Nanobody variants against Cmr5

The target is the CRISPR type III-B/RAMP module-associated protein Cmr5 from Cyclobacteriaceae.

Target sequence: MNKRIEQMIPLAFSAVEESQGLVENGAISKQYNGYIASFGASVVLSGMLMSLIYNHRNSTDQHRVRSEKDKSPLFRALFQVVKQYRNDTASQSGDLLAYYQACTDKRLLKSQIMDAAVAIKLVVRTFKLVD

Starting nanobody, numbered sequentially along the chain: QVQLQESGGGLVQAGSSLRLACAATGSYYKFRVMGWYRQAPGKQRGMVAIISLDGNALYADSVKGRFTISRDNAKNTVYLQMNSLKPEDTATYYCHALGVVRINGPRKPFWYWGQGTQVTVSS

This is the structural model for those sequences.
């Protein structure tokens, strides 16, 4: 396991537990385990910007695909891990998409987002997963 | 101020067990995340096990099935039960806690570390 993922694991535990709607009654929906894996694959296939745009649209109540759960709890946790890892208290970005678009060093940020997604996936799998 | 105090290290033969404990003293709140890291000579400090306030735990692959992390939230204490010890487990073991606090702005992470306890496993 690379050092950045290891440093992110405690942050991911905190972020997953604090994100409203992600942990309910001590459990996490199996759909969120799938969504974090699908995000990782999407970045590999379609790149970071398009993956964030797609998941931002599915996380809003205006554009969410009706058969899927709201993804925003997952992406709030991901954003929190990335900001806390970077110790970025100055940013005014409201979500991870805006944060990525505003970043000048997109290559580093992309790798940090990917490692944070791995950390969140590992943490999510420690919870009871329910239908 | 927060202080993390480890105990339970020592010199043991391979195949033996040890139980490490770490108490957080001077804390004003319960830590949501506590855990154990270790560092062998010439290596970087690496994760051993992490546990959340609700008892969800993650282990390094090298210790899965042999080590068990637990916590006593009333005592603000984390434990590491180490069974079937191997010479490769020889390291300084560090207690860790993550605090996330708001100080006039966004919540910031604070990494808390103990002083370390030596575990030496002889063949």
């Amino acid at each position: 396991m690379n050092k950045r993922i290891e440093q992110m694991i405690p942050l991911a535990f905190s972020a997953v537990e604090e994100s409203q709607g992600l942990v309910e009654n001590g459990a996490i929906s199996k759909q969120y385990n799938g969504y974090i894996a699908s995000f990782g694959a999407s970045v590999v296939l379609s790149g970071m910007l398009m993956s964030l745009i797609y998941n931002h649209r599915n996380s809003t109540d205006q554009h969410r695909v009706r058969s899927e759960k709201d993804k925003s709890p997952l992406f709030r946790a991901l954003f929190q891990v990335v900001k806390q890892y970077r110790n970025d208290t100055a940013s005014q970005s409201g979500d991870l998409l805006a944060y990525y678009q505003a970043c000048t060093d997109k290559r580093l940020l992309k790798s940090q987002i990917m490692d944070a997604a791995v950390a969140i996936k590992l943490v999510v799998r420690t919870f009871k997963l329910v239908d | 101020q927060v202080q993390l105090q480890e105990s339970g290290g020592g010199l043991v033969q391979a195949g033996s067990s040890l139980r490490l404990a770490c108490a957080a003293t001077g804390s004003y709140y319960k830590f949501r995340v506590m855990g154990w890291y270790r560092q062998a000579p010439g290596k970087q400090r690496g994760m051993v096990a992490i546990i959340s306030l609700d008892g969800n735990a993650l282990y390094a692959d090298s210790v899965k099935g042999r080590f068990t992390i637990s916590r006593d939230n009333a005592k603000n204490t984390v434990y590491l039960q180490m069974n079937s010890l191997k010479p490769e487990d020889t390291a300084t073991y560090y207690c860790h806690a993550l605090g996330v606090v708001r100080i006039n702005g966004p919540r910031k992470p604070f990494w808390y570390w103990g002083q370390g306890t030596q575990v030496t496993v002889s063949s």

All structures and binding outcomes here are computed, and none has been measured.

Variant 1. The swaps R32Y in CDR1, A57N in CDR2 and K108H in CDR3 make a far poorer predicted binder than the starting design. Binder R32 originally forms salt bridges with target E17 and E18, A57 grazes target T126, and K108 rests against target T89. The variant cannot be placed reliably on the target. Tyrosine has no positive charge to offer the two glutamates, which may matter, but the three swaps cannot be judged separately. The starting design remains the running best.

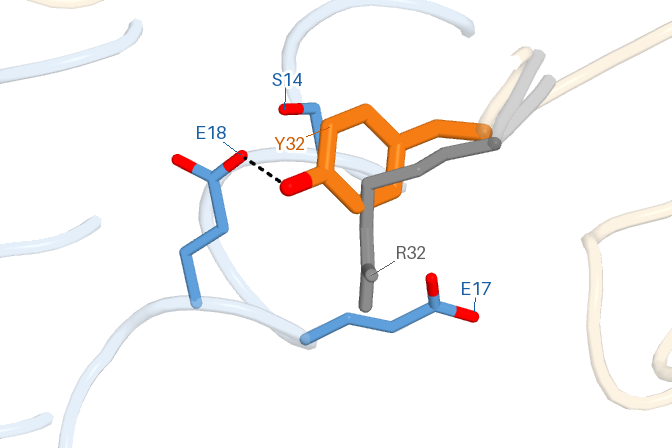
R32Y near target S14, E17 and E18, with the old side chain in gray, the new one in orange and target residues in blue. These views use one predicted model apiece and draw its polar contacts as dashes; a bond that most other predictions lack is treated as absent in the text.

Variant 2. With N56Y in CDR2 and R107K in CDR3, computed binding goes down sharply. In the running best, binder N56 lies against target F127 and R107 pairs with the charge of target E18. The variant has no dependable pose, so its contacts are unknown. Lysine keeps the positive charge, whereas tyrosine is much larger than asparagine and could crowd the space beside F127. Neither swap is kept.

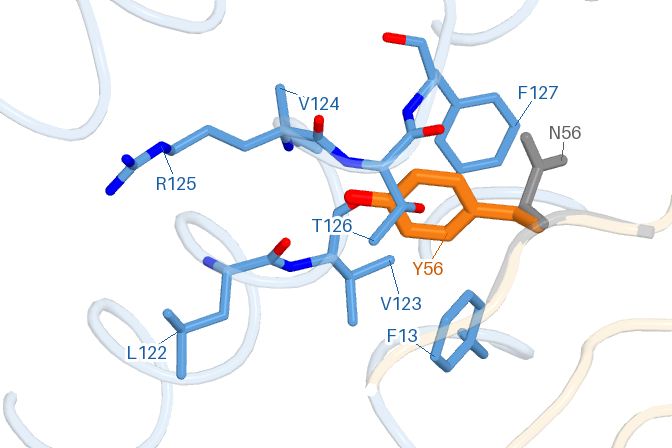
N56Y, with the variant laid onto the earlier design's pose, near target F13, T126 and F127.

Variant 3. N56H in CDR2, together with V100I and R107K in CDR3, is predicted to be advantageous. Binder H56 keeps the contact with target F127 and adds a hydrogen bond to the backbone of target T126. I100 only brushes target S14 and Q84, as valine did, while K107 gives up the salt bridge for light contact with target E18 and Q84. Histidine's compact, polar ring plausibly suits a site offering both an aromatic neighbor and a backbone partner, though its contribution is not isolated. Since R107K appears here too, tyrosine becomes the likelier problem in variant 2. All three swaps enter the running best.

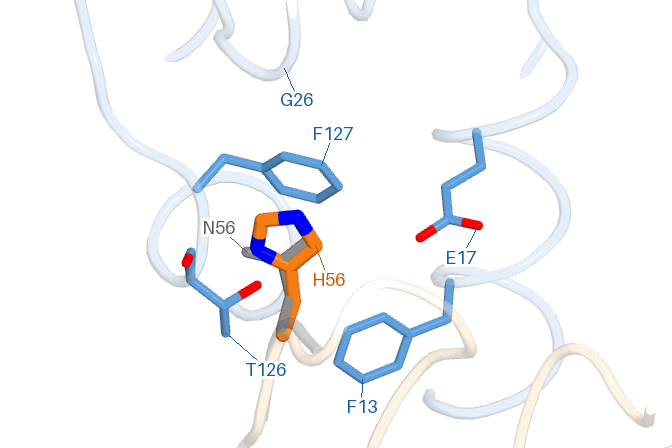
N56H with target F13, E17, G26, T126 and F127.

Variant 4. Two CDR2 swaps, I50R and D54G, are expected to hurt badly. Binder I50 sits against target F13 in the running best, and D54 lies close to the like charge of target E17. No reliable pose emerges for the variant. Removing the aspartate should ease repulsion, so the more plausible cause is a long, charged arginine replacing a hydrophobic side chain on the phenylalanine. The running best is unchanged.

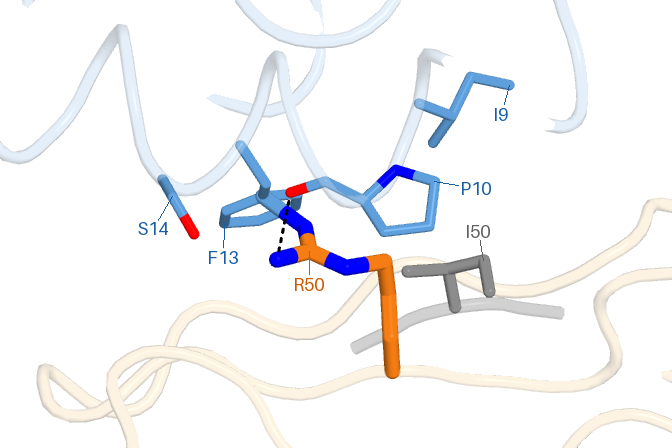
I50R with target I9, P10, F13 and S14.

Variant 5. Combining H56Y in CDR2 with W111E in CDR3 gives a much poorer predicted binder. The nanobody adopts a different pose. Binder Y56 lies against target T126, without histidine's backbone hydrogen bond or its contact with target F127. W111 had covered target L11, whereas E111 only skims target S14. Tyrosine at 56 has now appeared in two large setbacks, although an acid near the target's hydrophobic surface could also contribute. Both swaps are dropped.

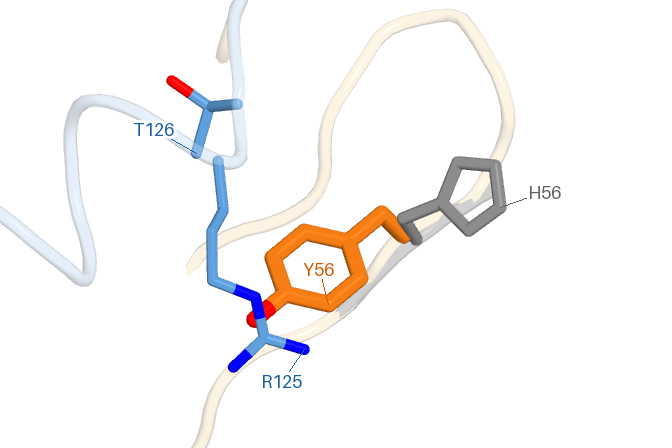
H56Y, with the old binder laid onto the new pose, beside target R125 and T126.

Variant 6. Computed binding goes up with K30P in CDR1 and P106H in CDR3. Binder position 30 has no lasting target contact as either lysine or proline. At 106, proline already leans on T89 in a target loop, and histidine keeps that contact while adding a hydrogen bond to the T89 backbone. Histidine can donate such a bond and proline cannot. This is the visible gain, but proline at 30 might also help by stiffening CDR1. The pair is carried forward.

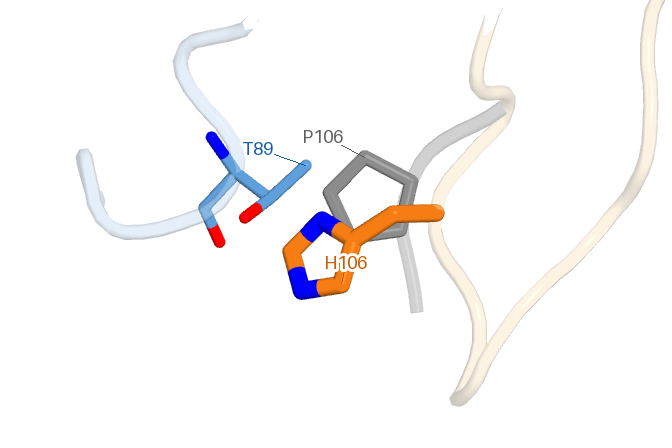
P106H beside target T89.

Variant 7. D54G in CDR2 and V101R in CDR3 yield a better predicted binder. Binder D54 had placed a negative charge near target E17. G54 removes that charge and hydrogen-bonds to E17 through its backbone, so a likely repulsion gives way to a favorable contact. Position 101 makes no steady target contact before or after, and binder K108 loses its packing against target T89. The chemistry points to G54, though the swaps are not separated here. Its presence also strengthens the case against I50R in variant 4. This variant becomes the running best.

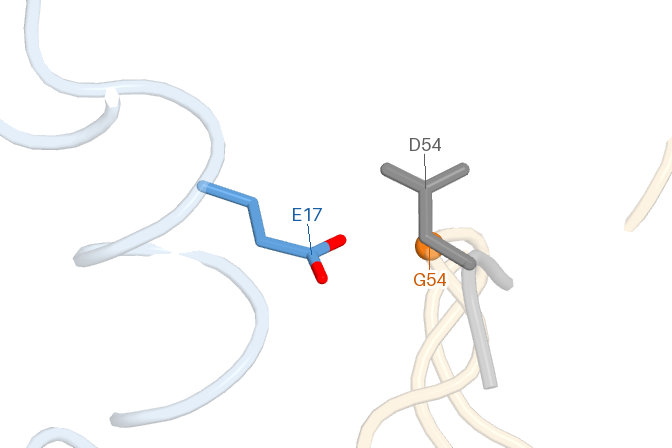
D54G beside target E17.

Variant 8. The pair A57G in CDR2 and L98I in CDR3 is predicted to be severely damaging. Binder L98 spans P10 and L11 on a target helix, but I98 reaches only P10. G57 retains alanine's faint contacts with target F13 and T126, while the backbone bond from binder G54 to target E17 disappears. Isoleucine branches closer to the backbone than leucine and may fit this patch less well, and another glycine may loosen CDR2. The running best keeps A57 and L98.

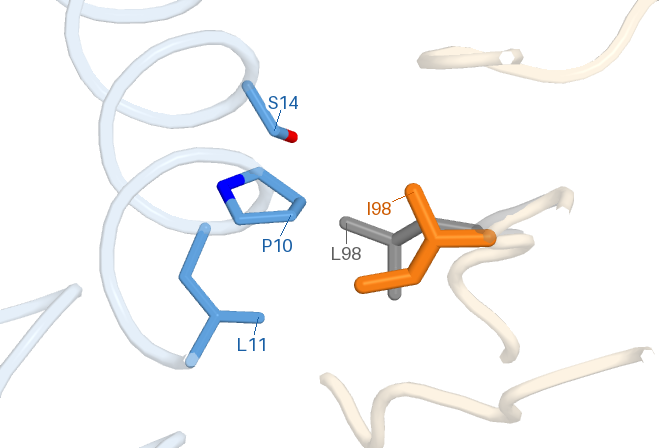
L98I with target P10, L11 and S14.

Variant 9. S52F and G54H, both in CDR2, send computed binding far down. In the running best, binder S52 tucks against target F13 and hydrogen-bonds to target E17, which the G54 backbone also engages. The model finds no convincing placement for the variant. Two rings replace two very small residues, and phenylalanine lacks serine's hydroxyl, so crowding and a lost hydrogen bond are both reasonable explanations. Neither swap is retained.

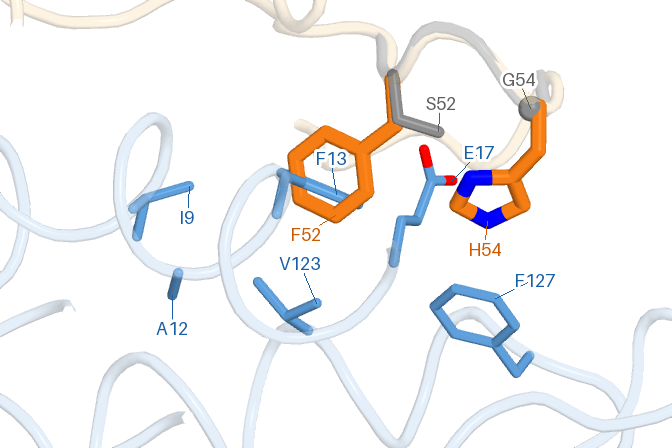
S52F and G54H, with the variant laid onto the earlier design's pose, near target F13, E17 and F127.

Variant 10. A far poorer predicted binder results from S52W in CDR2 and H96S in CDR3. The nanobody moves to another part of the target. Instead of serine's contacts with target F13 and E17, binder W52 lies against target H56, N58, S59 and L97 and hydrogen-bonds to S59. Binder position 96 exchanges a slight touch on target P10 for one on target M50. Tryptophan may be too large for the original site, and its new contacts do not appear to compensate. The running best stands.

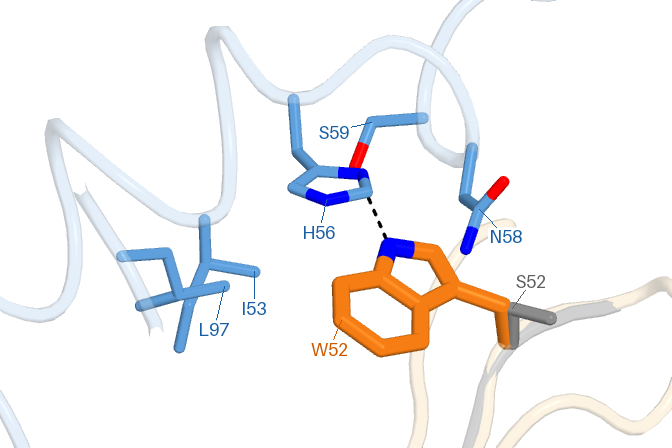
S52W, with the old binder laid onto the new pose, among target I53, H56, N58, S59 and L97.

Variant 11. R32L in CDR1 with S52K in CDR2 is expected to hurt greatly. Binder R32 by now makes only glancing contact with target S14 and E18, while S52 still engages target F13 and E17. The variant's pose is too uncertain to read. Lysine might seem a natural partner for E17, but it is much longer than serine, and the result again suggests limited room at 52. Losing arginine's charge near the target's glutamates could also count. Both swaps are discarded.

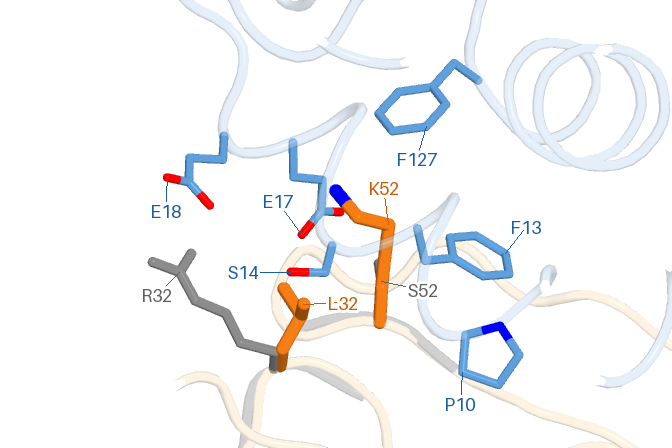
S52K and R32L, with the variant laid onto the earlier design's pose, near target F13, S14, E17 and E18.

Variant 12. Computed binding goes down with I50V and G54D in CDR2 and P109E in CDR3. Binder I50 contacts target I9 and F13, but the shorter valine reaches only F13. D54 brings back the like charge near target E17 in place of the backbone bond. E109 gains a hydrogen bond to target Q84 and stays against it, yet loses proline's contact with target L11. Binder H106 also lets go of target T89, and K107 loses a backbone bond to Q84. One new bond seems insufficient to offset these losses, which cannot be assigned to a single swap. The variant is set aside.

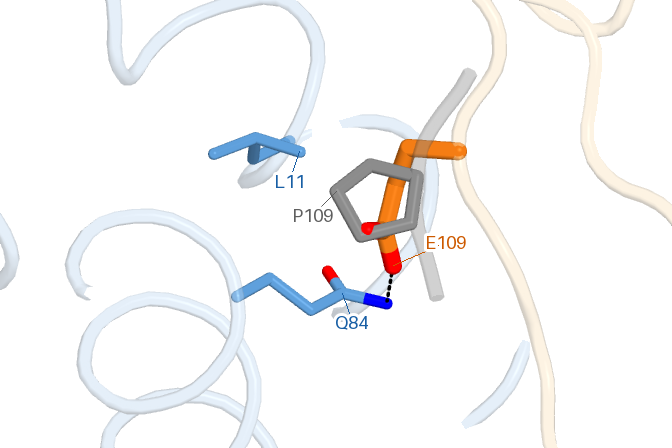
P109E with target L11 and Q84.

Variant 13. The CDR3 swaps H106D and K108I are predicted to be tolerated, leaving computed binding about level. Binder D106 stays against target T89 but lacks histidine's backbone hydrogen bond. Position 108 trades a light touch on target N87 for one on T89. Unless the swaps offset each other, that hydrogen bond is dispensable, which tempers its apparent role in variant 6. With no gain, the running best keeps H106 and K108.

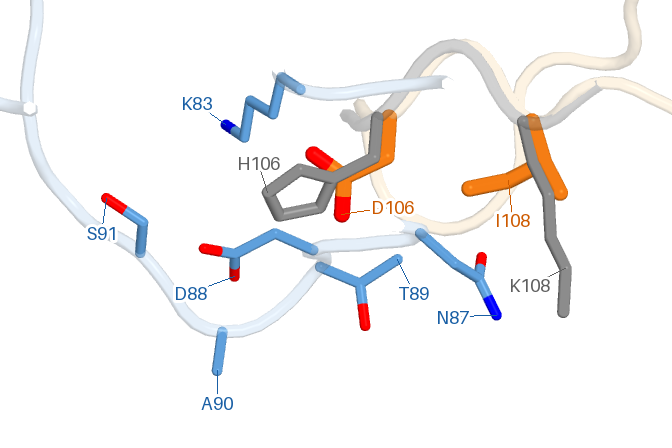
H106D and K108I with target K83, N87, D88, T89, A90 and S91.

Variant 14. S52R and A57D in CDR2, with L98V in CDR3, are predicted to be highly damaging. Beforehand, binder S52 engages target F13 and E17, A57 grazes target F13 and T126, and L98 covers target P10 and L11. Afterwards there is no trustworthy pose. Arginine is another large replacement at 52, aspartate puts charge near a phenylalanine, and valine shortens the side chain at 98. Any of these could be responsible, and none is kept.

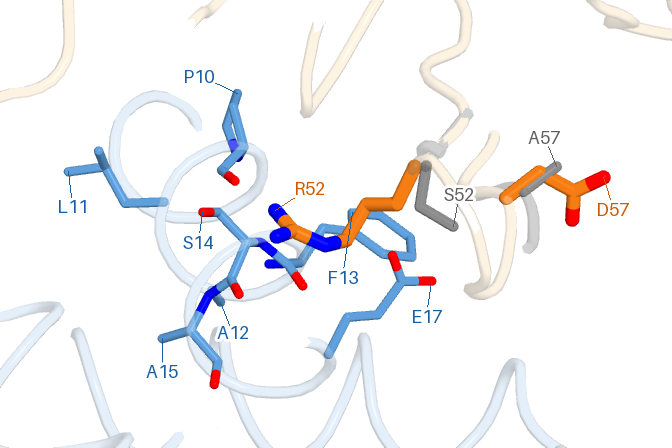
S52R and A57D, with the variant laid onto the earlier design's pose, near target P10, F13, S14 and E17.

Variant 15. With L98G and I100L in CDR3, computed binding falls steeply. Binder G98 makes no steady target contact, abandoning leucine's hold on target P10 and L11. L100 sits more closely against target S14 and Q84 than isoleucine did, but the backbone bonds from binder G54 to target E17 and from K107 to target Q84 are lost. Alongside variants 8 and 14, this suggests that leucine's reach at 98 helps seat the nanobody. The running best is retained.

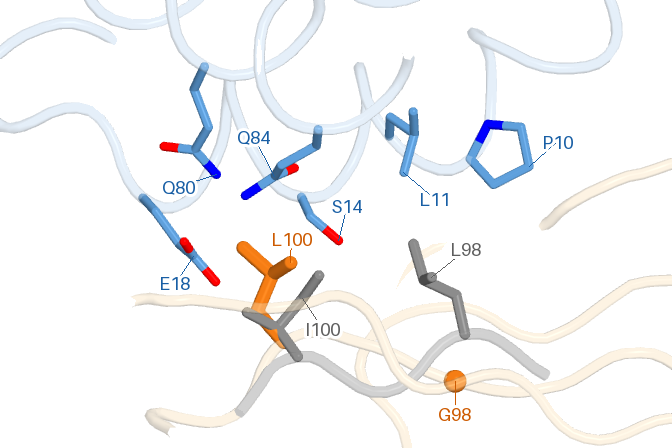
I100L and L98G with target P10, L11, S14, E18, Q80 and Q84.

Variant 16. V33A in CDR1 and W111N in CDR3 are expected to help. Binder A33 keeps valine's contact with target P10, whereas N111 gives up tryptophan's contacts with target P10 and L11. Elsewhere, binder R32 gains packing against target S14, framework Y37 against target E6, and I50 against P10, while binder L58 loses target L122. The smaller side chains may let neighboring residues settle onto the helix, though neither swap is isolated. Losing tryptophan alone now seems a less likely explanation for variant 5. Both swaps are carried forward.

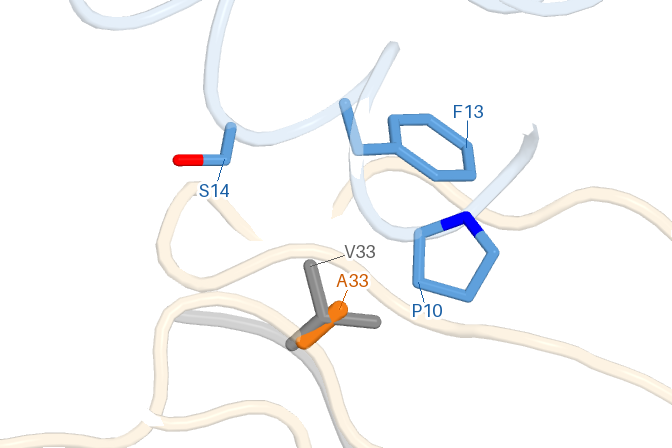
V33A with target P10, F13 and S14.

Variant 16 is the overall best, a far better predicted binder than the start, with a confidently modelled interface. It carries K30P, V33A, D54G, N56H, V100I, V101R, P106H, R107K and W111N.

Final sequence: QVQLQESGGGLVQAGSSLRLACAATGSYYPFRAMGWYRQAPGKQRGMVAIISLGGHALYADSVKGRFTISRDNAKNTVYLQMNSLKPEDTATYYCHALGIRRINGHKKPFNYWGQGTQVTVSS

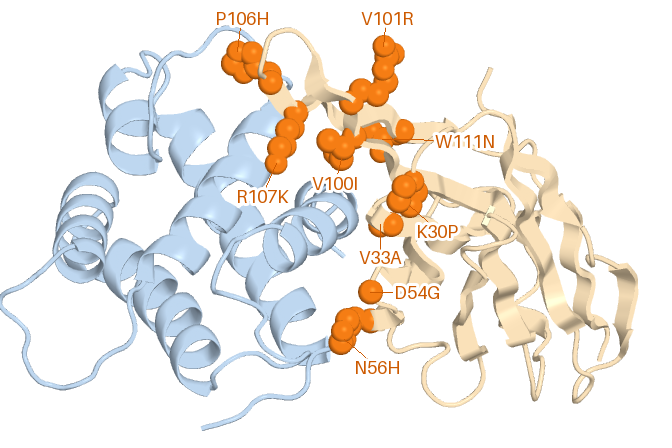
The final complex, with the target in pale blue, the binder in pale orange and side chains that differ from the start as orange spheres.

The predictions favor a close hydrophobic fit over the target's helical I9, P10, L11 and F13. Binder I50 covers I9, P10 and F13, L58 meets I9, F13 and target T126, and L98 spans P10 and L11. Binder A33 and H96 also rest on P10, and P109 joins L11 to target Q84. In the framework, binder Y37 and M47 meet target E6, while Q44 and R45 engage target K3.

Around target E17, the predictions favor small, uncharged residues, with binder S52 and G54 supplying hydrogen bonds. Positive side chains remain nearby: in the final model, binder K107 forms a salt bridge with target E18 and a backbone bond to Q84, and R32 lies against target S14. At the edges, histidine suits binder position 56 beside target F127, while positions 106 and 108 near target T89 appear more permissive.

The swaps to avoid, each seen only in combination with others, are large side chains at binder position 52, aspartate or histidine at 54, tyrosine at 56, and replacements for I50 or L98. Variants that alter R32 or A57 are also poorer predicted binders. More bulk is not automatically favored, since the best design has alanine at 33 and asparagine in place of tryptophan at 111.